Designing a nanobody against ribosome maturation factor RimP

The target is ribosome maturation factor RimP from Thermoproteaceae: MLLGLCLTRSILDYRPVAFLKSWGPYAKLTAVSGRSMYVRVLEGPCVGVSREVALSLYPYYGWGRMEIEAEFGVEPANPPKAVRAVMRVPFGISEAVVRRQLEGFPLYEGSVALEYLEHVEFGEVVHVEPHPGAVLVHETRLRLVEIPVEDDAVVFRIG

The starting nanobody, numbered sequentially along its chain, is: QVQLVESGGGLVQAGGSLRLSCAASGFTYRVWRMEWYRQAPGKEREGVALVERSGHGTRYADSVKGRFTISRDNAKNTVYLQMNSLKPEDTAVYYCNVDVFITATYVEYYWGQGTQVTVSA

Folding the sequences together gives this model.
């Protein structure tokens, strides 16, 4: 299946999401290289993949917001429920804040954007059990480790 | 008003090195991801390298792995591309690109004007 970017210009651009009309609540996407990932399937403004999915499966494509398409294998999936996850988050971000935004999404290690107090804060998924791609659910044991606020965030809050 | 200014391009012999800089100014919100792209004459623009806000989330095109290093200085809102062991195939206009959260629900993508890198045989 040929798919391009479907940019929402929102935090969803950085989630493991495919905007498809079917394939269930979750799908497995496979690149021609054999790289694959679990994604949450949502309705969106178009048919395509988030920027995060595109860069994860096709990091060498020129995804510079141009109308570029790539070949994806698409199949329904039932990713495992995460048993445990560890995240680093900025001071003040609670487990409830994280869960409101990330429950129902597959978790992958690396940077994560979180909405907090009408701003975006940046955290990190450090560890996911049984493995990356497991979905954050209510039963997941979520451990948060605090990190300092990033310096350049202060510069951009004026105006 | 958002501005991106690339610098550090130029002419270099094959095997040489260059360091590109891209300084971002005028941003009123958080910068998420900073990236370098390049476009050779008659070719499509391609991704070269990206760095996430933490500095640990780096990715490279296969053609530049081991030769190029991306880094960022969050205090200066500046991204760098250290290019070593340059080849004639690296000749292109290099562009920086940044992802900016204007609000929690609105992301903008900004491009610099580009800087020319020419690698002679």
């Amino acid at each position: 299946m040929l798919l391009g970017l479907c940019l929402t210009r929102s935090i969803l651009d950085y989630r493991p999401v495919a905007f498809l009309k079917s394939w269930g609540p979750y799908a497995k996407l496979t690149a021609v290289s054999g790289r694959s990932m679990y994604v949450r399937v949502l309705e969106g403004p178009c048919v395509g993949v988030s920027r995060e999915v595109a860069l994860s499966l096709y990091p060498y494509y020129g995804w510079g917001r141009m109308e570029i398409e790539a070949e994806f294998g698409v199949e329904p999936a039932n990713p495992p429920k995460a048993v445990r996850a560890v995240m680093r988050v900025p001071f003040g971000i609670s487990e409830a804040v994280v869960r409101r935004q990330l429950e129902g999404f597959p978790l992958y290690e690396g940077s994560v954007a979180l909405e907090y107090l009408e701003h975006v804060e940046f955290g990190e998924v450090v560890h996911v059990e049984p493995h990356p791609g497991a979905v954050l659910v209510h039963e997941t044991r979520l451990r948060l480790v605090e990190i300092p606020v990033e310096d350049d965030a202060v510069v951009f809050r004026i105006g | 008003q958002v501005q991106l200014v690339e610098s550090g391009g130029g002419l270099v012999q094959a095997g040489g090195s260059l360091r590109l800089s891209c300084a971002a100014s005028g941003f009123t919100y958080r910068v998420w991801r900073m990236e370098w792209y390049r476009q050779a004459p008659g070719k499509e623009r391609e991704g070269v390298a990206l760095v996430e806000r933490s500095g640990h989330g780096t990715r490279y095109a296969d053609s530049v792995k081991g030769r190029f290093t991306i880094s960022r200085d969050n205090a200066k809102n500046t991204v760098y591309l250290q290019m070593n062991s340059l080849k004639p195939e690296d000749t292109a206009v290099y562009y920086c690109n940044v992802d900016v959260f204007i609000t929690a629900t609105y992301v903008e993508y900004y491009w610099g004007q580009g800087t020319q890198v020419t690698v002679s045989a």

All structures and outcomes here are computed predictions, with no binding measurements behind them.

Round 1 assesses V107E, and the variant is predicted to underperform the starting design. In the binder's CDR3 loop, V107 rests against target R9, S10 and Y14 and forms a backbone hydrogen bond with R9. The glutamate variant yields no reliable pose. Despite the nearby arginine, this spot seems to suit a compact nonpolar side chain better than a carboxylate, which is costly to strip of water.

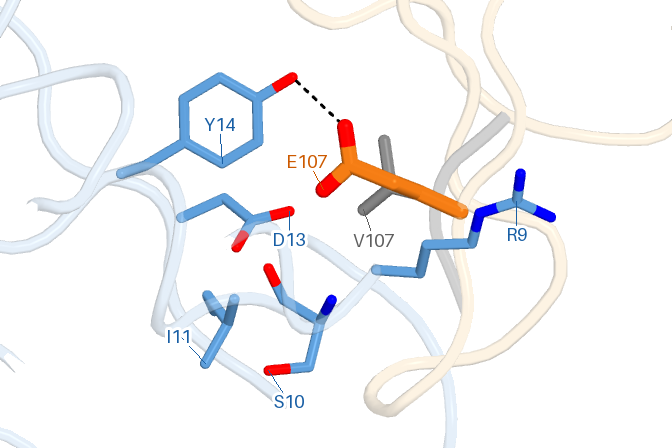
V107E near target R9, S10 and Y14, with the old side chain gray, the new one orange and target residues blue. Only one of the repeated predictions is pictured each time, with dashes for its possible hydrogen bonds; the text counts only contacts that most of the models share.

In round 2, R53W+F101M likely favors complex formation and becomes the current lead. In CDR2, R53 touches target F122 and forms salt bridges with E150 and D152. Tryptophan gives up those bridges, lies against target F122 and G123, and hydrogen-bonds to S111 and the G123 backbone. In CDR3, M101 keeps phenylalanine's contacts with target Y14, A113 and V120 but loses I11 and F122. Either mutation could account for the gain.

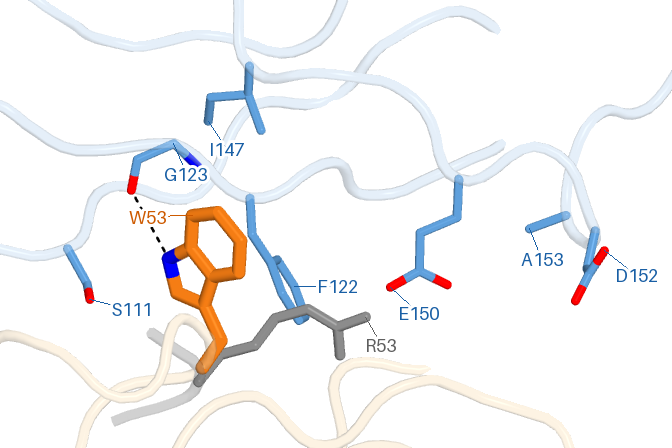
R53W among target S111, F122, G123, E150 and D152.

In round 3, the modelled interaction of Y29S+W53R loses strength against the current lead. CDR1 position 29 makes no lasting contact with either side chain. The restored arginine touches target F122 but lacks tryptophan's hydrogen bonds and does not recover its salt bridges. This suggests that the indole ring matters, although Y29S could also contribute.

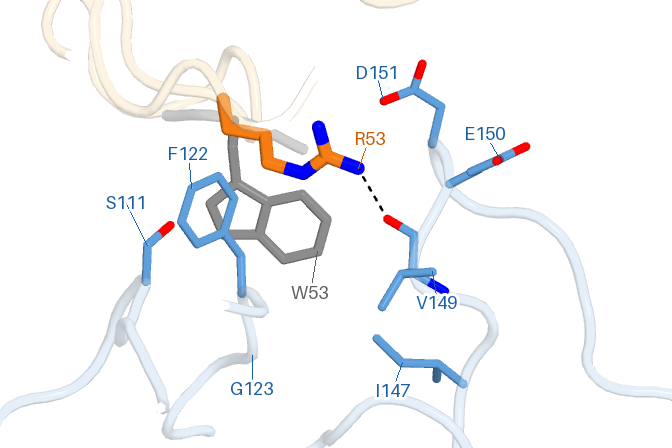
W53R beside target S111, F122 and G123.

In round 4, V31G within CDR1 is predicted to disfavor binding. Both residues only graze target F122, but the pose shifts and neighboring binder W32 loses contact with target Y14 and S111. Glycine's flexibility may loosen the loop that positions W32.

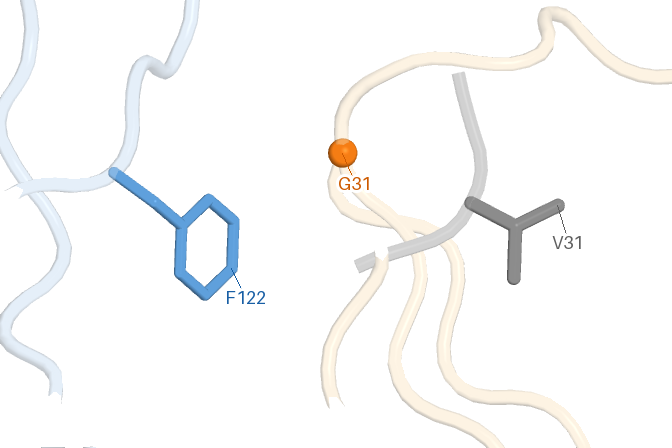
V31G near target F122, with the old binder laid onto the new pose.

Round 5 brings G47V+Y109M, which makes for a far worse predicted binder. Framework G47 lightly touches target Y60, while Y109 in CDR3 lies against target R9 and R51 and hydrogen-bonds to D13 and Y14. Methionine lacks tyrosine's hydroxyl and valine adds bulk, but no dependable pose emerges, and the two effects cannot be separated.

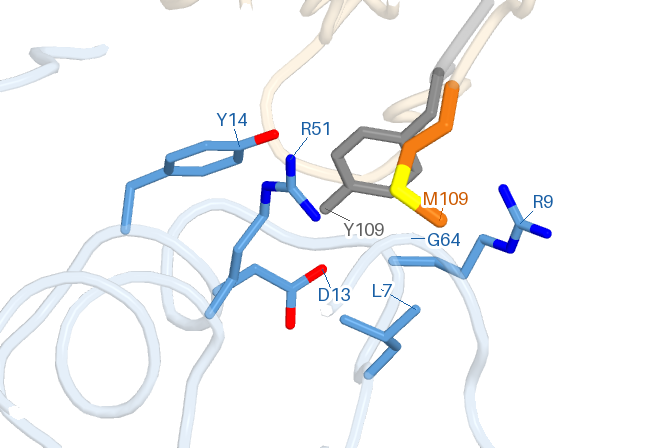
Y109M among target R9, D13, Y14 and R51.

Round 6 assesses T103V+Y109A, and the variant is expected to fall far short of the current lead. T103 in CDR3 only brushes target V120, whereas alanine removes the ring and hydroxyl that Y109 uses at the interface. The complex cannot be modelled with confidence, and either mutation may be responsible.

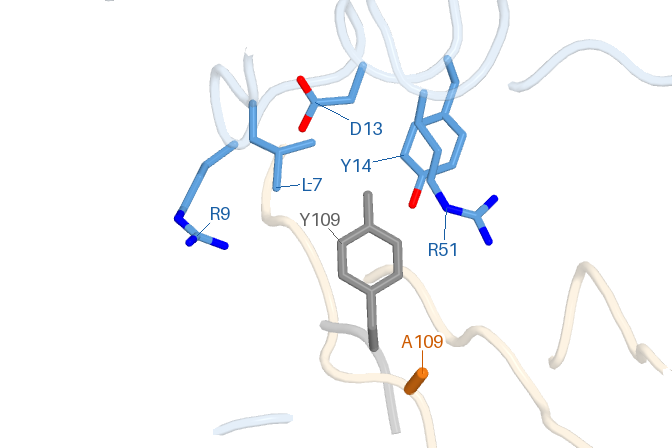
Y109A beside target R9, D13, Y14 and R51.

In round 7, A49Y+N97W likely leaves complex formation about unchanged and is not kept. Framework position 49 has no steady contact before or after. In CDR3, W97 turns a faint touch on target R51 into packing against R51, G64 and R65. Other contacts appear too, but binder Y37 and W53 lose their hydrogen bonds, so gains and losses may cancel.

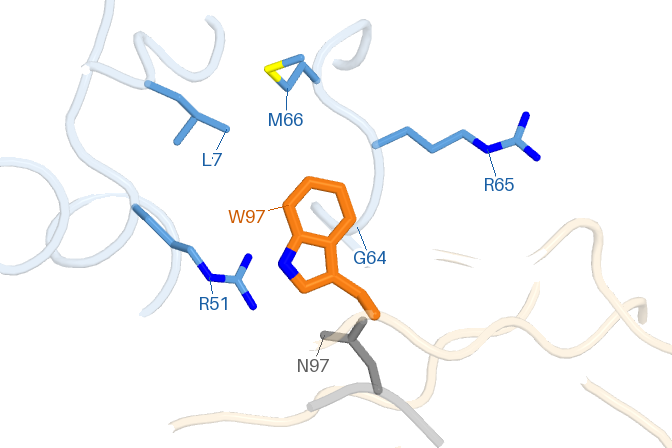
N97W near target R51, G64 and R65.

In round 8, the modelled interaction of T103S+Y106D gains strength, and this variant becomes the current lead. Both CDR3 positions remain peripheral: S103 skims target E118 as well as V120, and D106, like the tyrosine, hardly reaches target R9. Binder N97 gains a hydrogen bond to target R51, while binder R59 and E108 lose salt bridges. These contacts do not clearly explain the improvement.

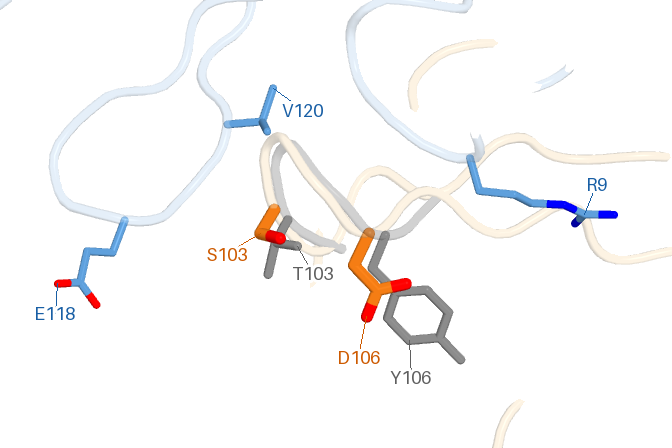
T103S+Y106D with target R9, E118 and V120.

In round 9, S54N+Y109K within the binding loops is predicted to disfavor binding strongly. S54 in CDR2 has no stable contact, while Y109 sits against target L7, R9, Y14 and R51. No trustworthy pose results. Lysine may be repelled by the arginines, though its effect is not isolated.

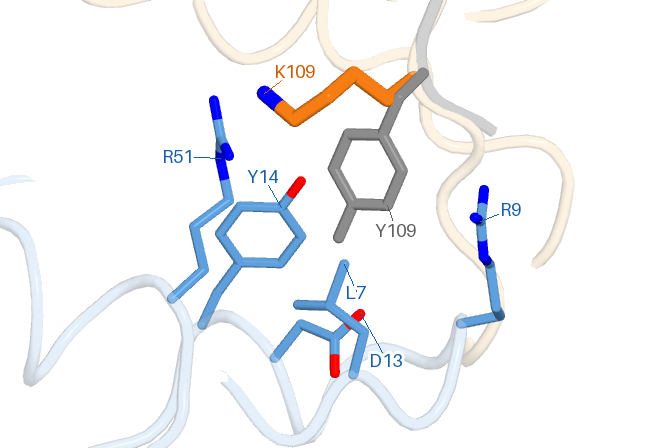
Y109K near target R9, D13, Y14 and R51, with the variant laid onto the earlier design's pose.

In round 10, V31I+V107D makes for a far worse computed binder. I31 grazes target F122 just as valine does, but D107 loses all of valine's contacts, including the backbone bond to target R9, and the pose shifts. Together with V107E, this suggests that an acid fits poorly at 107, without clearing V31I.

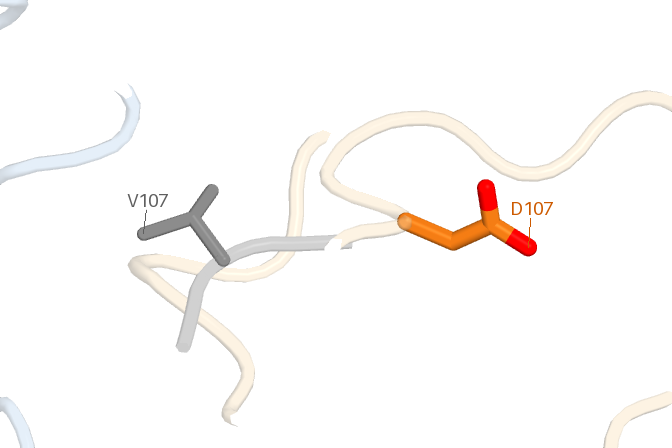
V107D, with the old binder laid onto the new pose and no target residue close enough to draw.

Round 11 assesses E46L, which is predicted to perform like the current lead and is set aside. This framework residue skirts target G62, and leucine adds only a faint touch on Y60, probably burying too little surface to matter. Binder Y37 loses its hydrogen bond to target R51 without evident cost.

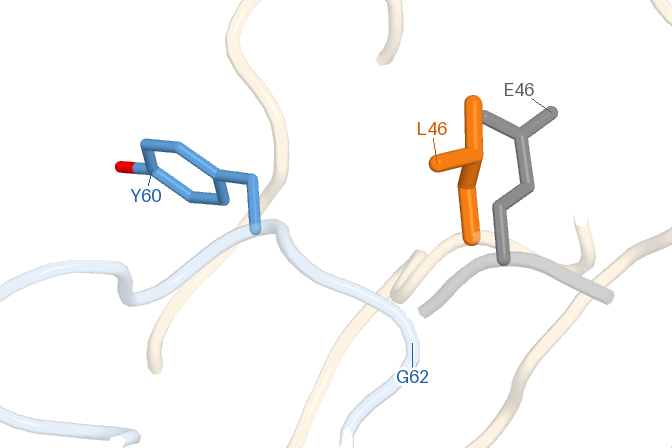
E46L beside target Y60 and G62.

In round 12, E46Y+D106E likely leaves complex formation much as it is, so the current lead stays. Y46 gains packing against target Y61, while the longer acid at 106 still scarcely meets target R9. Both positions appear tolerant of change.

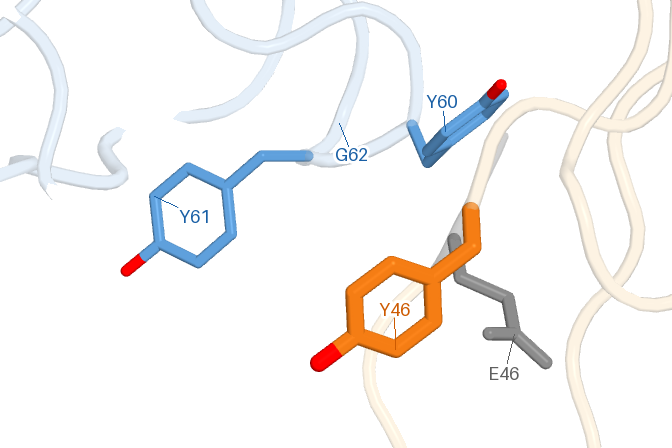
E46Y near target Y60, Y61 and G62.

In round 13, the modelled interaction of Y109E roughly keeps the strength of the current lead, without replacing it. Tyrosine's packing and its hydrogen bonds to target D13 and Y14 give way to a salt bridge with target R51 in a shifted pose. The charge pair may compensate, and this lone mutation indicates that the tyrosine is replaceable.

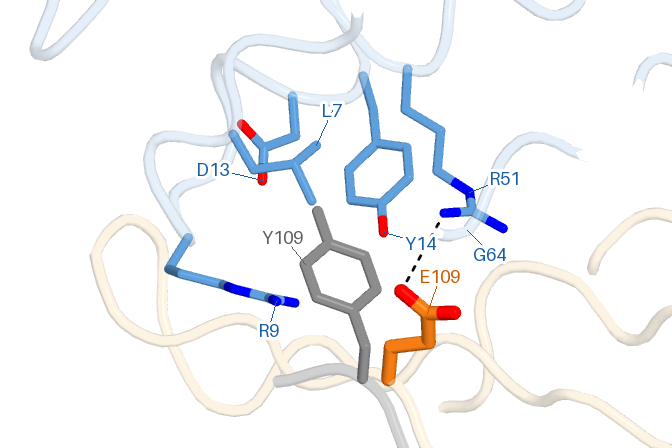
Y109E among target R9, D13, Y14 and R51.

In round 14, D106K+Y109V within CDR3 has an essentially neutral influence on predicted binding and is not carried forward. Position 106 still only brushes target R9 despite its reversed charge, and V109 makes no persistent contact. Losing tyrosine's contacts therefore seems insufficient to explain the earlier large drops, which may reflect the particular replacement or its partner mutation.

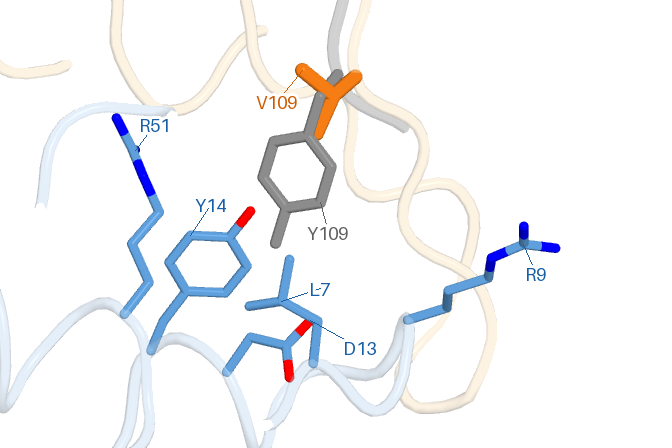
Y109V beside target L7, R9, D13, Y14 and R51.

In round 15, D99I makes for a far better predicted binder and becomes the current lead. In CDR3, D99 touches and hydrogen-bonds to target Y14 and forms a salt bridge with target R51. Isoleucine keeps only the packing on Y14, so added contacts do not explain the gain. Plausibly, aspartate's polar bonds fail to repay the cost of burying its charge, while a hydrocarbon suits the aromatic ring.

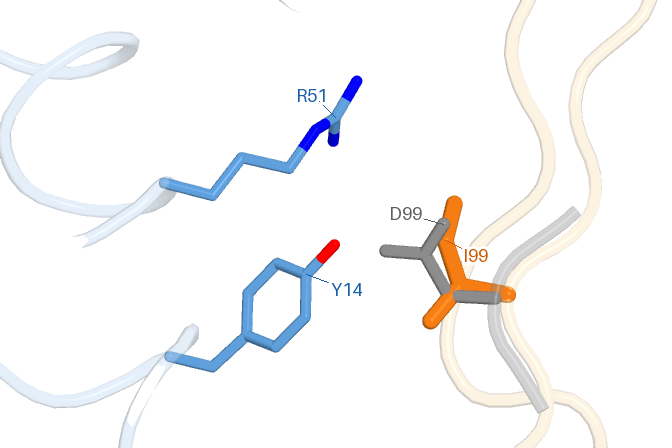
D99I with target Y14 and R51.

Round 16 assesses V31M+V107W, and the variant is predicted to underperform the current lead by a wide margin. Here V31 rests on target F156, and V107 fits against target R9, S10 and I11. The variant has no convincing pose. Tryptophan may be too bulky to preserve the backbone bond to R9, although V31M could share the responsibility.

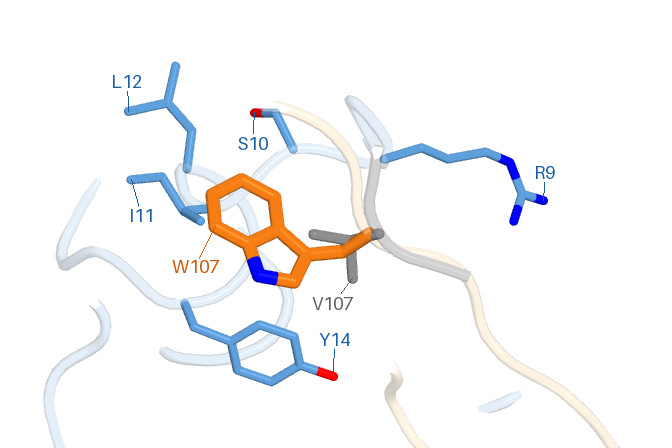
V107W near target R9, S10 and I11, with the variant laid onto the earlier design's pose.

The best design overall carries R53W+D99I+F101M+T103S+Y106D. It has a confidently modelled interface and is predicted to bind far better than the starting nanobody.

Its sequence is: QVQLVESGGGLVQAGGSLRLSCAASGFTYRVWRMEWYRQAPGKEREGVALVEWSGHGTRYADSVKGRFTISRDNAKNTVYLQMNSLKPEDTAVYYCNVIVMISATDVEYYWGQGTQVTVSA

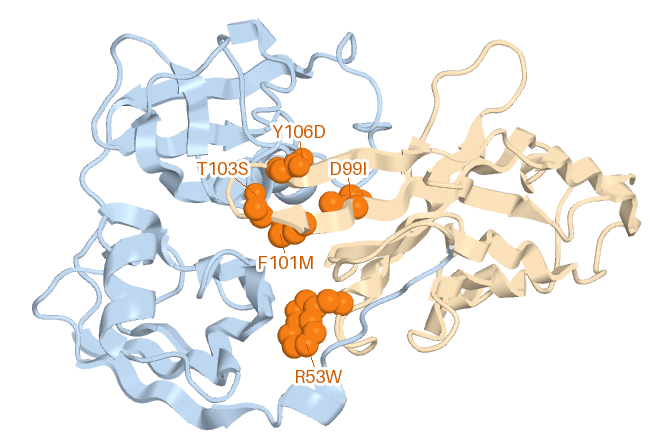
The whole final complex, with the target pale blue, the binder pale orange and side chains that differ from the start as orange spheres.

The predictions favor a binder that covers target Y14 and F122 with nonpolar and aromatic side chains. Binder W32 and M101 touch both, and isoleucine at 99 is much preferred to aspartate beside Y14. Tryptophan at 53 appears to suit target F122 and G123, though it is tested only in paired mutations. Compact valine at 107 accompanies backbone pairing with target R9. Around this core, binder R30, R33 and E35 form salt bridges with target E121, E52 and R51, respectively, although their value is untested.

Binder positions 46 and 106 tolerate varied chemistry, and 109 accepts glutamate as well as tyrosine. The predictions argue against glycine at 31 and acids at 107. Less certainly, they disfavor a bulky ring at 107 and methionine, alanine or lysine at 109, each seen only alongside another mutation.